Student: An arginine sits on a loop of our target, phosphoribosylglycinamide formyltransferase, with a lysine right beside it. How does an 85-residue minibinder meet a site like that?

The target is: MLKVAVMVSGRGSNLEAILQRQREGVLGAEVSLVVSNYPDVKAVQIANDFGIEVFVCSDRKGNDRKEAQMEISNMLTARDVGLVVLAGYDRILTKEFVRHWQGRIINIHPSLLPAFGGTLHAQAEALKHGVKISGCTVHFVTEDVDAGPIIAQAAVPVFENDTVESLSDRILREEHRILPEAIRLFAQGRLTIQNGKVLIKG

The starting binder is: SGRREISDKEFKELIKYLKEEAEKTNWDSLRPLGEEEEDKIIDEHFDKFLNEFLEEKGLKISEKLLNYAYAIFAGAVFALIFKYA

Co-folded model of the target and the binder:
């Protein structure tokens, strides 16, 4: 069975959605490790509550990012992890990490990429811009800046009275649906990349 | 200098202090900064608050405990700025 590591920095609502699917026997993969760069965040509590091993590996003022991510990569290898899932991870991955795990890293982003890519503030930027439709995107992570091949997207309406909170909650409901599904498709071997685009088999 | 190693109790007090100072700080000016600029501002505030606490109490801290305290402070700031991550 495919072993999955989930990398988190915050409240972990996507992690919880994934773990609930695993508990129900419908994920098709095993989350065997949760990696957090902060020791005292809700996602760590969620992982502990589900009985999942937690590895806390924190950066120190930017200079130790390569060392931290090498340590993470070594832990992932030691646990026979086959897929890395970024679900609210706030640090940019090094080129070395991306190259080593190429083809085995997926990310969830709270916009309809390519719109509002490369920012942790995508919902706020969407509201500032006045878009009428936003959403979320699950994609592979590659060395190329900003986005890799797109696996899935879901659209949501943006209302004139939305706040960052209300828009984020609406997008998050769709994230909880499409991210676990992307994991399942990957575990089934149904995702292929042709000419830089994802095709879903069978 | 007469500084002594921080105790477990004092470290818990430091963590509480850092979280309180993060909540008192206006982080709205970080939007829409990039990762590098955000890190620099967060680092500067951490260094200021940490040094004020250690100097006031005559304490020193190991690199291991410093890195742990930084990670907690940065996580608290992230939660205040990016509630939905």
């Amino acid at each position: 069975m495919l072993k999955v590591a989930v990398m988190v920095s915050g409240r972990g609502s996507n992690l919880e959605a994934i773990l609930q699917r695993q508990r129900e026997g419908v994920l098709g993969a095993e989350v065997s490790l949760v990696v957090s760069n902060y020791p005292d965040v809700k996602a760590v509590q969620i992982a502990n509550d589900f009985g999942i091993e937690v590895f806390v590996c924190s950066d120190r003022k930017g200079n130790d990012r390569k060392e931290a991510q090498m340590e993470i990569s070594n832990m992932l290898t030691a646990r026979d992890v086959g897929l890395v899932v970024l679900a609210g991870y706030d640090r940019i991955l090094t080129k070395e990490f991306v190259r080593h795990w190429q083809g085995r890293i997926i990310n969830i982003h709270p916009s309809l990429l390519p719109a509002f890519g490369g920012t942790l503030h995508a919902q706020a930027e969407a509201l500032k811009h006045g878009v009428k439709i936003s959403g979320c995107t699950v994609h592979f992570v590659t060395e190329d800046v900003d986005a890799g091949p797109i696996i899935a997207q879901a659209a949501v309406p943006v209302f004139e009275n939305d706040t960052v909170e209300s828009l984020s909650d609406r997008i998050l409901r769709e994230e909880h649906r499409i991210l676990p599904e992307a994991i399942r498709l990957f575990a089934q071997g149904r995702l292929t990349i042709q000419n830089g685009k994802v095709l879903i088999k069978g | 200098s007469g500084r002594r190693e921080i105790s477990d109790k004092e470290f818990k007090e430091l963590i509480k202090y850092l979280k309180e100072e993060a909540e008192k700080t206006n982080w709205d000016s970080l939007r829409p900064l990039g990762e590098e600029e955000e890190d620099k501002i967060i680092d500067e505030h951490f260094d200021k608050f940490l040094n004020e606490f250690l100097e006031e109490k005559g304490l020193k801290i190991s690199e291991k405990l410093l890195n742990y305290a930084y990670a907690i402070f940065a996580g608290a700031v992230f939660a205040l700025i990016f509630k939905y991550a």

Tutor: Every structure and binding effect here is a prediction, since none of these binders has been made or assayed. Your arginine is the target's R60, which forms a basic group with K61, R65 and R91. The binder's second helix faces that group with E35, D39 and D47. Its third helix lies across the target's Y38 and P39, and its tail reaches the target's L120, H121 and E165.

Student: What comes of A to E at position 79, in the binder's third helix?

Tutor: The mutant is predicted to bind better and becomes the best design so far. Alanine has no lasting contact, whereas glutamate reaches the target's G10 and V41 and hydrogen bonds to the backbone of K42. A carboxylate is a good partner for a backbone amide, which probably contributes.

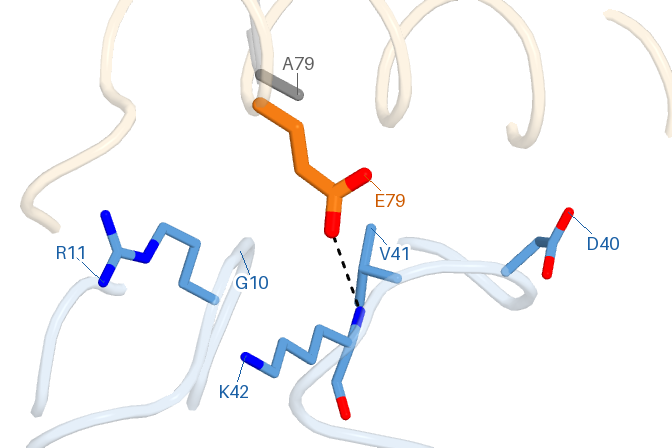
A to E at binder position 79, with the old side chain gray, the new one orange, and target G10, R11, D40, V41 and K42 blue. In every panel, a dashed line is a polar contact in that particular model; the discussion ignores those that don't recur across predictions.

Student: And K to M at position 83, in the tail?

Tutor: Predicted binding hardly changes, so lysine stays. Its hydrogen bond to the target's R11 comes from its backbone, and methionine only grazes that arginine. The lysine's charge seems to matter little.

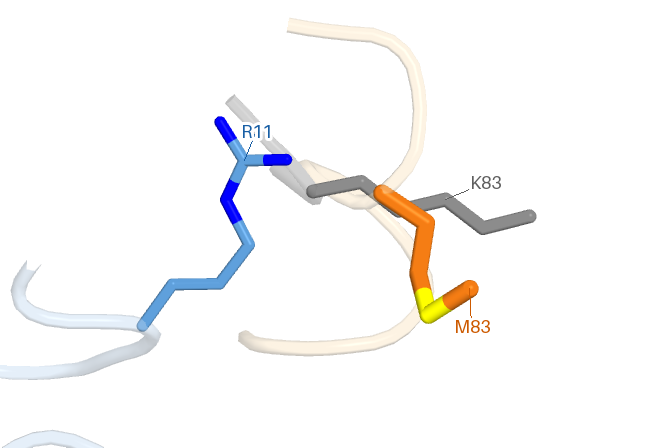
K to M at binder position 83, beside target R11.

Student: What about I to V at position 72, in the third helix?

Tutor: The two are expected to bind about equally, and isoleucine remains. It rests against the target's P39 and D40, while valine, one carbon smaller, keeps only D40. The binder's K83 also settles against target R11, so any small loss may be offset.

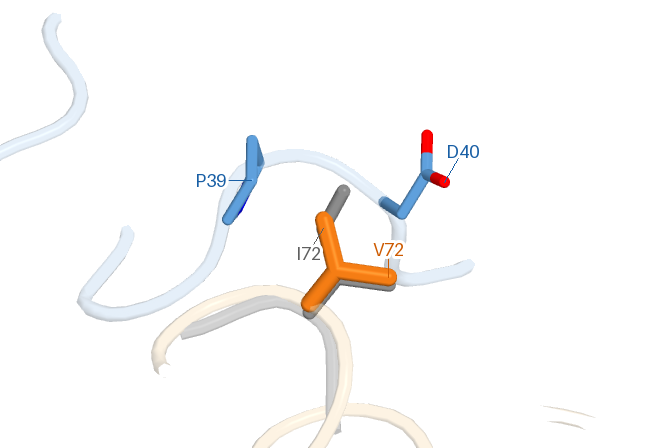
I to V at binder position 72, near target P39 and D40.

Student: Suppose the tail's charge is reversed, with K to E at position 83?

Tutor: That makes no real difference to predicted binding and is not kept. Glutamate retains the backbone hydrogen bond to the target's R11 and lies against it, but forms no salt bridge. Opposite charges can be neighbours without pairing.

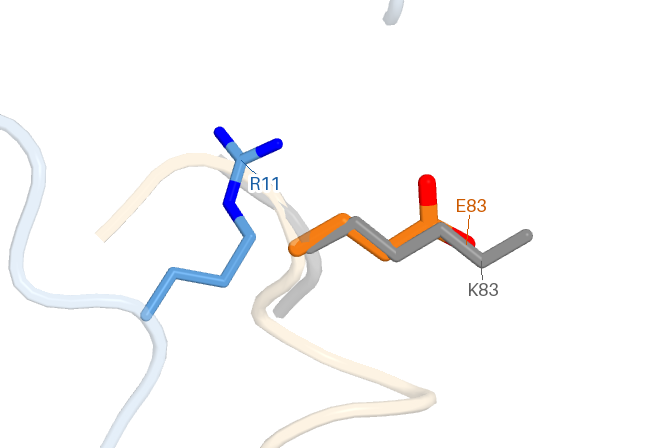
K to E at binder position 83, with target R11.

Student: How does D to Q at position 47, in the second helix, fare?

Tutor: Modelled binding is about level, so aspartate stays. Its salt bridge to the target's K61 gives way to a glancing touch, and binder A74 loses contact with target R60. That bridge appears dispensable, perhaps because water competes well for both charges.

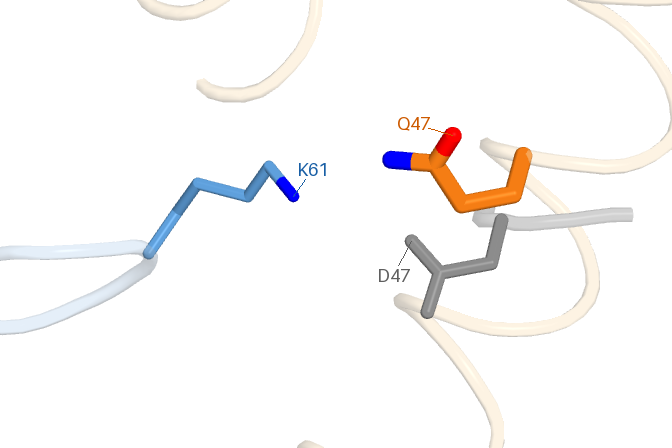
D to Q at binder position 47, next to target K61.

Student: What happens with Y to A at position 70, in the third helix?

Tutor: Better binding is predicted, and the substitution is carried forward. Tyrosine leans on the target's R60 and K61, and alanine touches only K61. Meanwhile the binder's D39 comes against R60, and its D43 gains a salt bridge to it. The bulky ring may have been keeping the arginine from those acids.

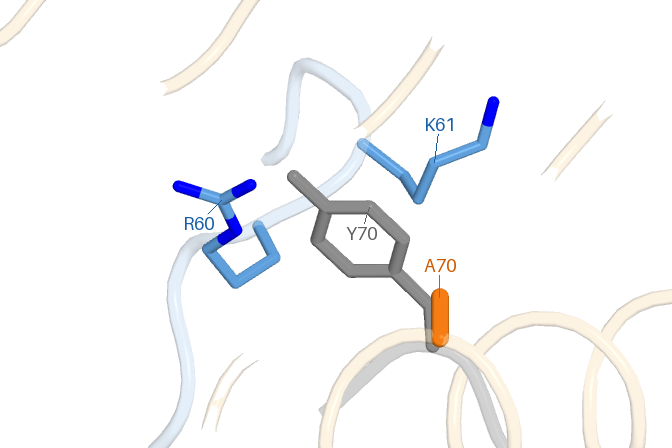
Y to A at binder position 70, by target R60 and K61.

Student: And next door, A to V at position 71?

Tutor: This mutant is predicted to bind worse, so alanine is retained. Alanine sits on the target's P39, while valine meets the target's Y38 and S58 instead. A branched side chain may be too wide for this close approach, and valine also suits helices less well.

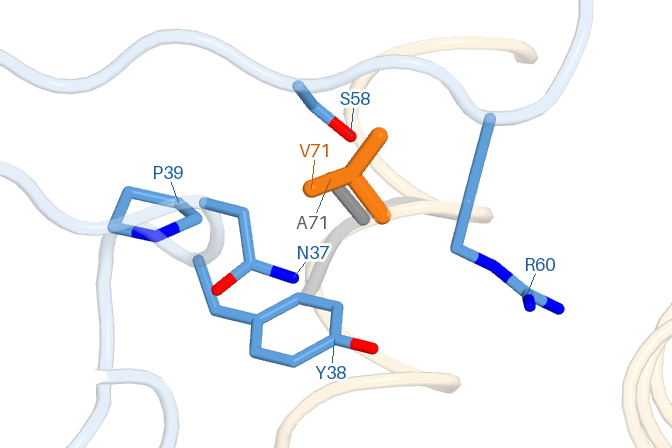
A to V at binder position 71, among target N37, Y38, P39, S58 and R60.

Student: What about two second-helix substitutions together, E to V at position 38 and D to Y at position 43?

Tutor: The pair is predicted to bind far worse, and neither is kept. Beforehand, binder E38 hydrogen bonds to target H121, and D43 pairs with target R60. The mutant cannot be placed reliably, so its contacts are unknown. Removing two acids near a basic surface is a plausible cause, but this mutant cannot divide the blame.

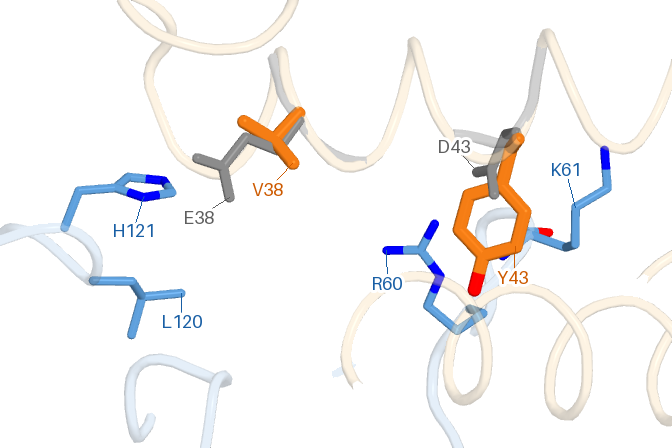
E to V at binder position 38 and D to Y at 43, overlaid on the earlier design's pose, with target R60, K61, L120 and H121.

Student: What does E to Y at position 38 do alone?

Tutor: It leaves predicted binding much as it is, and glutamate stays. The hydrogen bond to the target's H121 disappears, and tyrosine merely brushes the target's R91. That bond therefore looks inessential, at least with a large replacement.

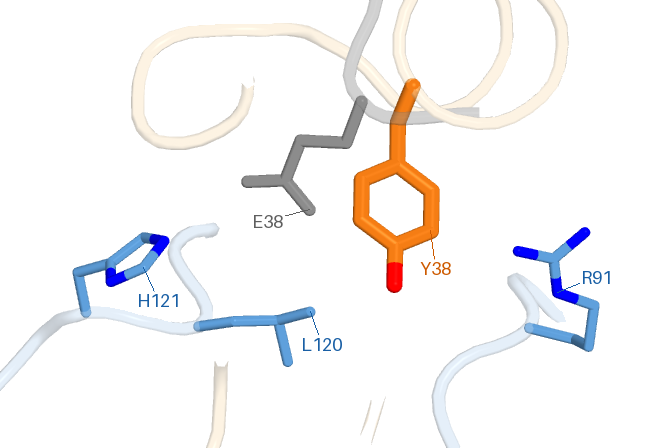
E to Y at binder position 38, near target R91, L120 and H121.

Student: And D to N at position 39, in the same helix?

Tutor: Far worse binding is predicted, so aspartate is kept. It forms salt bridges with both R60 and R91 of the target. Asparagine has nearly the same shape and still hydrogen bonds to both, but is neutral. The likely lesson is that a residue between these arginines needs the negative charge itself.

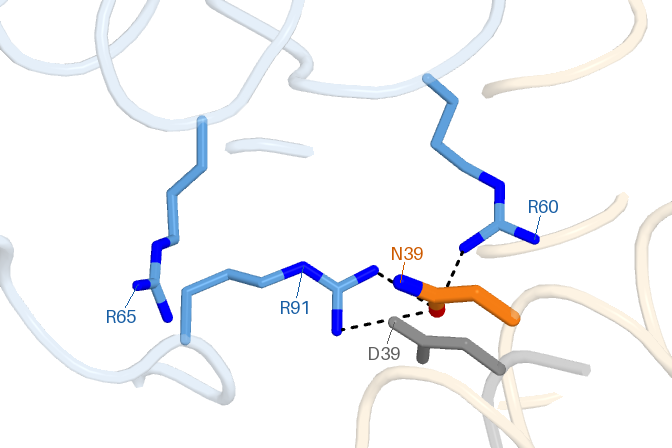
D to N at binder position 39, with target R60, R65 and R91.

Student: How about E to A at position 38?

Tutor: That mutant is expected to bind worse and is set aside. Alanine loses the bond to target H121 and finds no stable partner. Further away, binder E79 parts from target G10, and binder A85 loses a backbone hydrogen bond with target G12. Since tyrosine is tolerated without the H121 bond, side-chain size may be what matters.

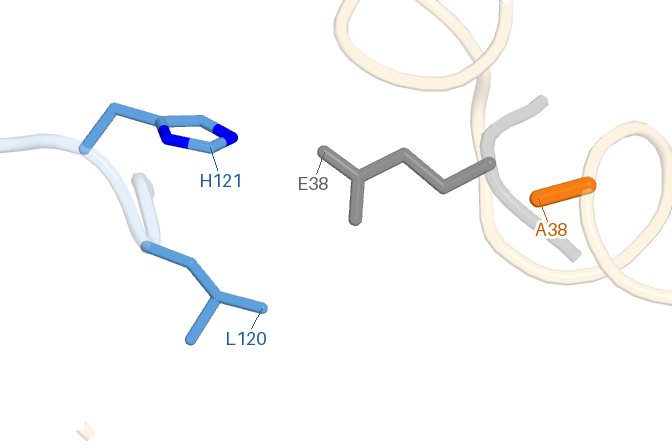
E to A at binder position 38, beside target L120 and H121.

Student: What follows from E to F at position 35 with E to R at position 38, both in the second helix?

Tutor: Together they are predicted to bind better, and both enter the best design so far. E35 has salt bridges to the target's R65 and R91 and a hydrogen bond to the backbone of I92. Phenylalanine instead lies against all three, plausibly because an aromatic ring suits flat arginine groups and a greasy isoleucine. Binder R38 trades the bond to target H121 for a salt bridge with target D90, though it sits near the positive R91. Neither substitution can be credited separately.

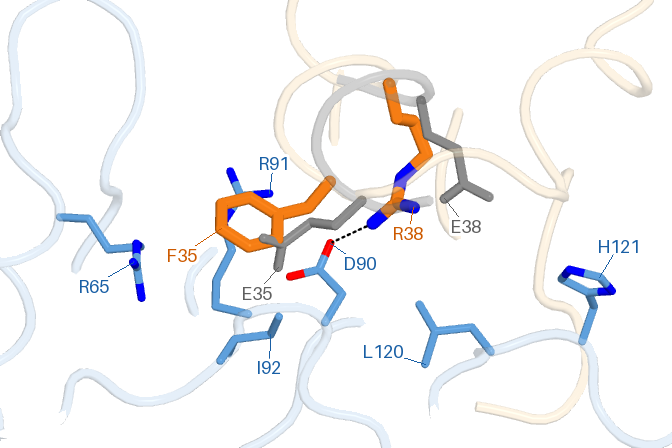
E to F at binder position 35 and E to R at 38, with target R65, D90, R91, I92, L120 and H121.

Student: And D to L at position 43, by itself?

Tutor: Predicted binding is far worse, and aspartate remains. Leucine cannot replace the salt bridge to the target's R60, and no trustworthy bound arrangement emerges. This points to a need for the acid, and suggests that its loss could also explain the earlier double mutant with tyrosine here.

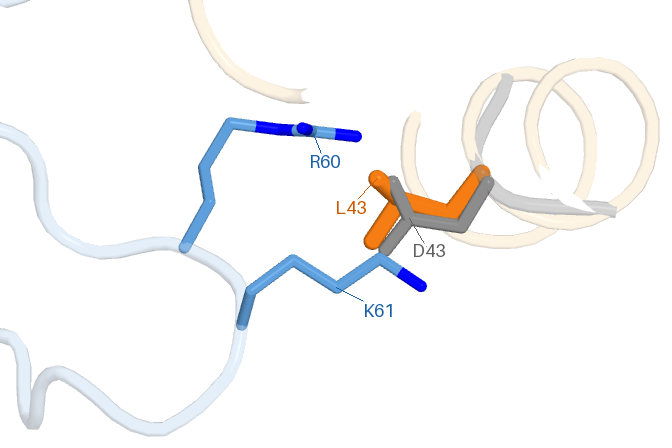
D to L at binder position 43, overlaid on the earlier design's pose, with target R60 and K61.

Student: What of F to H at position 35, along with A to M at position 74 in the third helix?

Tutor: The combination is modelled to bind worse, so both are dropped. Histidine keeps the contact with target R91 but loses R65 and I92. Methionine touches the target's Y38 and R60, just as alanine does. The smaller, more polar ring may be responsible, though crowding by methionine cannot be excluded.

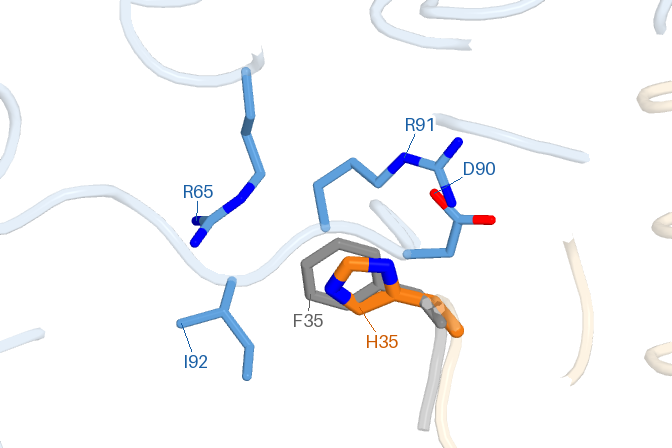
F to H at binder position 35, near target R65, D90, R91 and I92.

Student: Back in the tail, how does F to Y at position 82 compare?

Tutor: Similar binding is predicted, and phenylalanine stays. Either ring rests on the target's L120, with no evident partner for the added hydroxyl. Elsewhere, binder I72 gains contact with target P39, while binder R31 loses its backbone hydrogen bond to target H121.

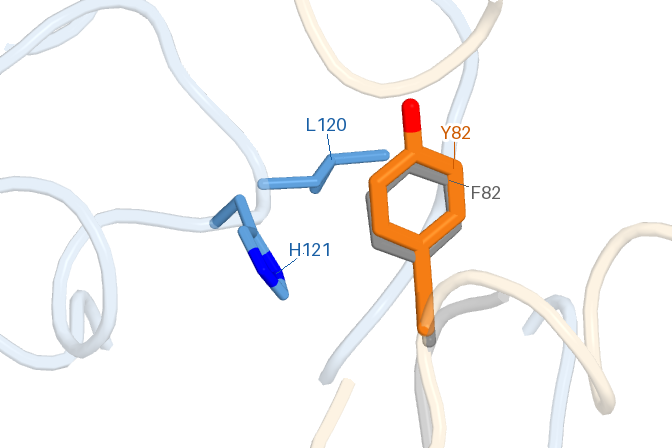
F to Y at binder position 82, by target L120 and H121.

Student: And K to P at position 83?

Tutor: Proline gives better predicted binding and is adopted. It still lies against the target's R11, but the backbone hydrogen bond goes, as do binder R31's bond to target H121 and binder R38's bridge to target D90. These contacts don't explain the gain. Proline may stiffen the tail in a useful shape, which methionine and glutamate would not do.

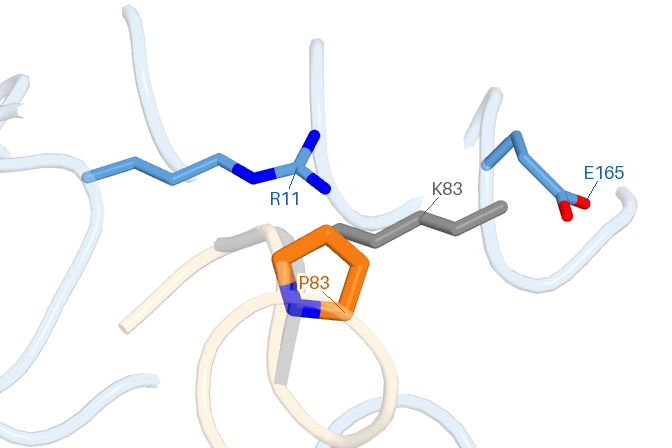
K to P at binder position 83, with target R11 and E165.

Student: Which design comes out best overall?

Tutor: The one carrying F35, R38, A70, E79 and P83. It is predicted to bind far better than the start, with a confidently modelled interface.

Its sequence is: SGRREISDKEFKELIKYLKEEAEKTNWDSLRPLGFEERDKIIDEHFDKFLNEFLEEKGLKISEKLLNYAAAIFAGAVFELIFPYA

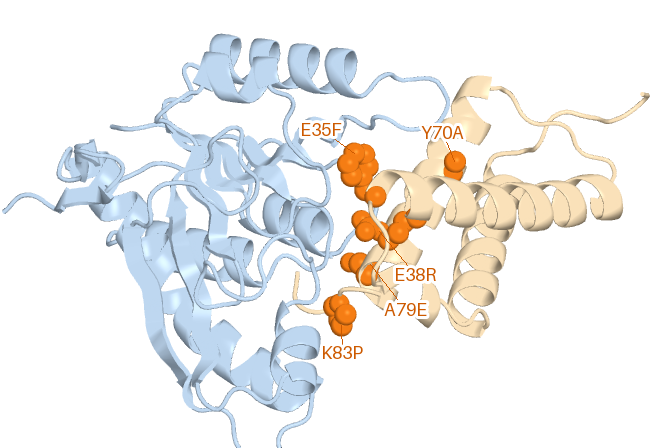
The whole final complex, with the target pale blue, the binder pale orange, and side chains that differ from the start as orange spheres.

Student: So what does this target want from a binder?

Tutor: Above all, the predictions favor aspartates at binder positions 39 and 43, both pairing with the target's R60 and the first also with R91. They favor alanine at 70, apparently leaving that pairing room, and alanine at 71 against target P39. Glutamate suits position 79, where it reaches the backbone of target K42, and proline suits 83, beside target R11.

Phenylalanine at 35, against target R65, R91 and I92, is favored in combination with arginine at 38. The binder's F78, F82 and Y84 supply further aromatic packing, though of these only 82 is varied, and it accepts tyrosine. Positions 47 and 72 also tolerate modest changes.

The predictions argue against neutralizing 39 or 43, putting valine at 71, shrinking 38 to alanine, or combining histidine at 35 with methionine at 74. On this basic surface, where an acid sits seems to matter more than how many the binder carries.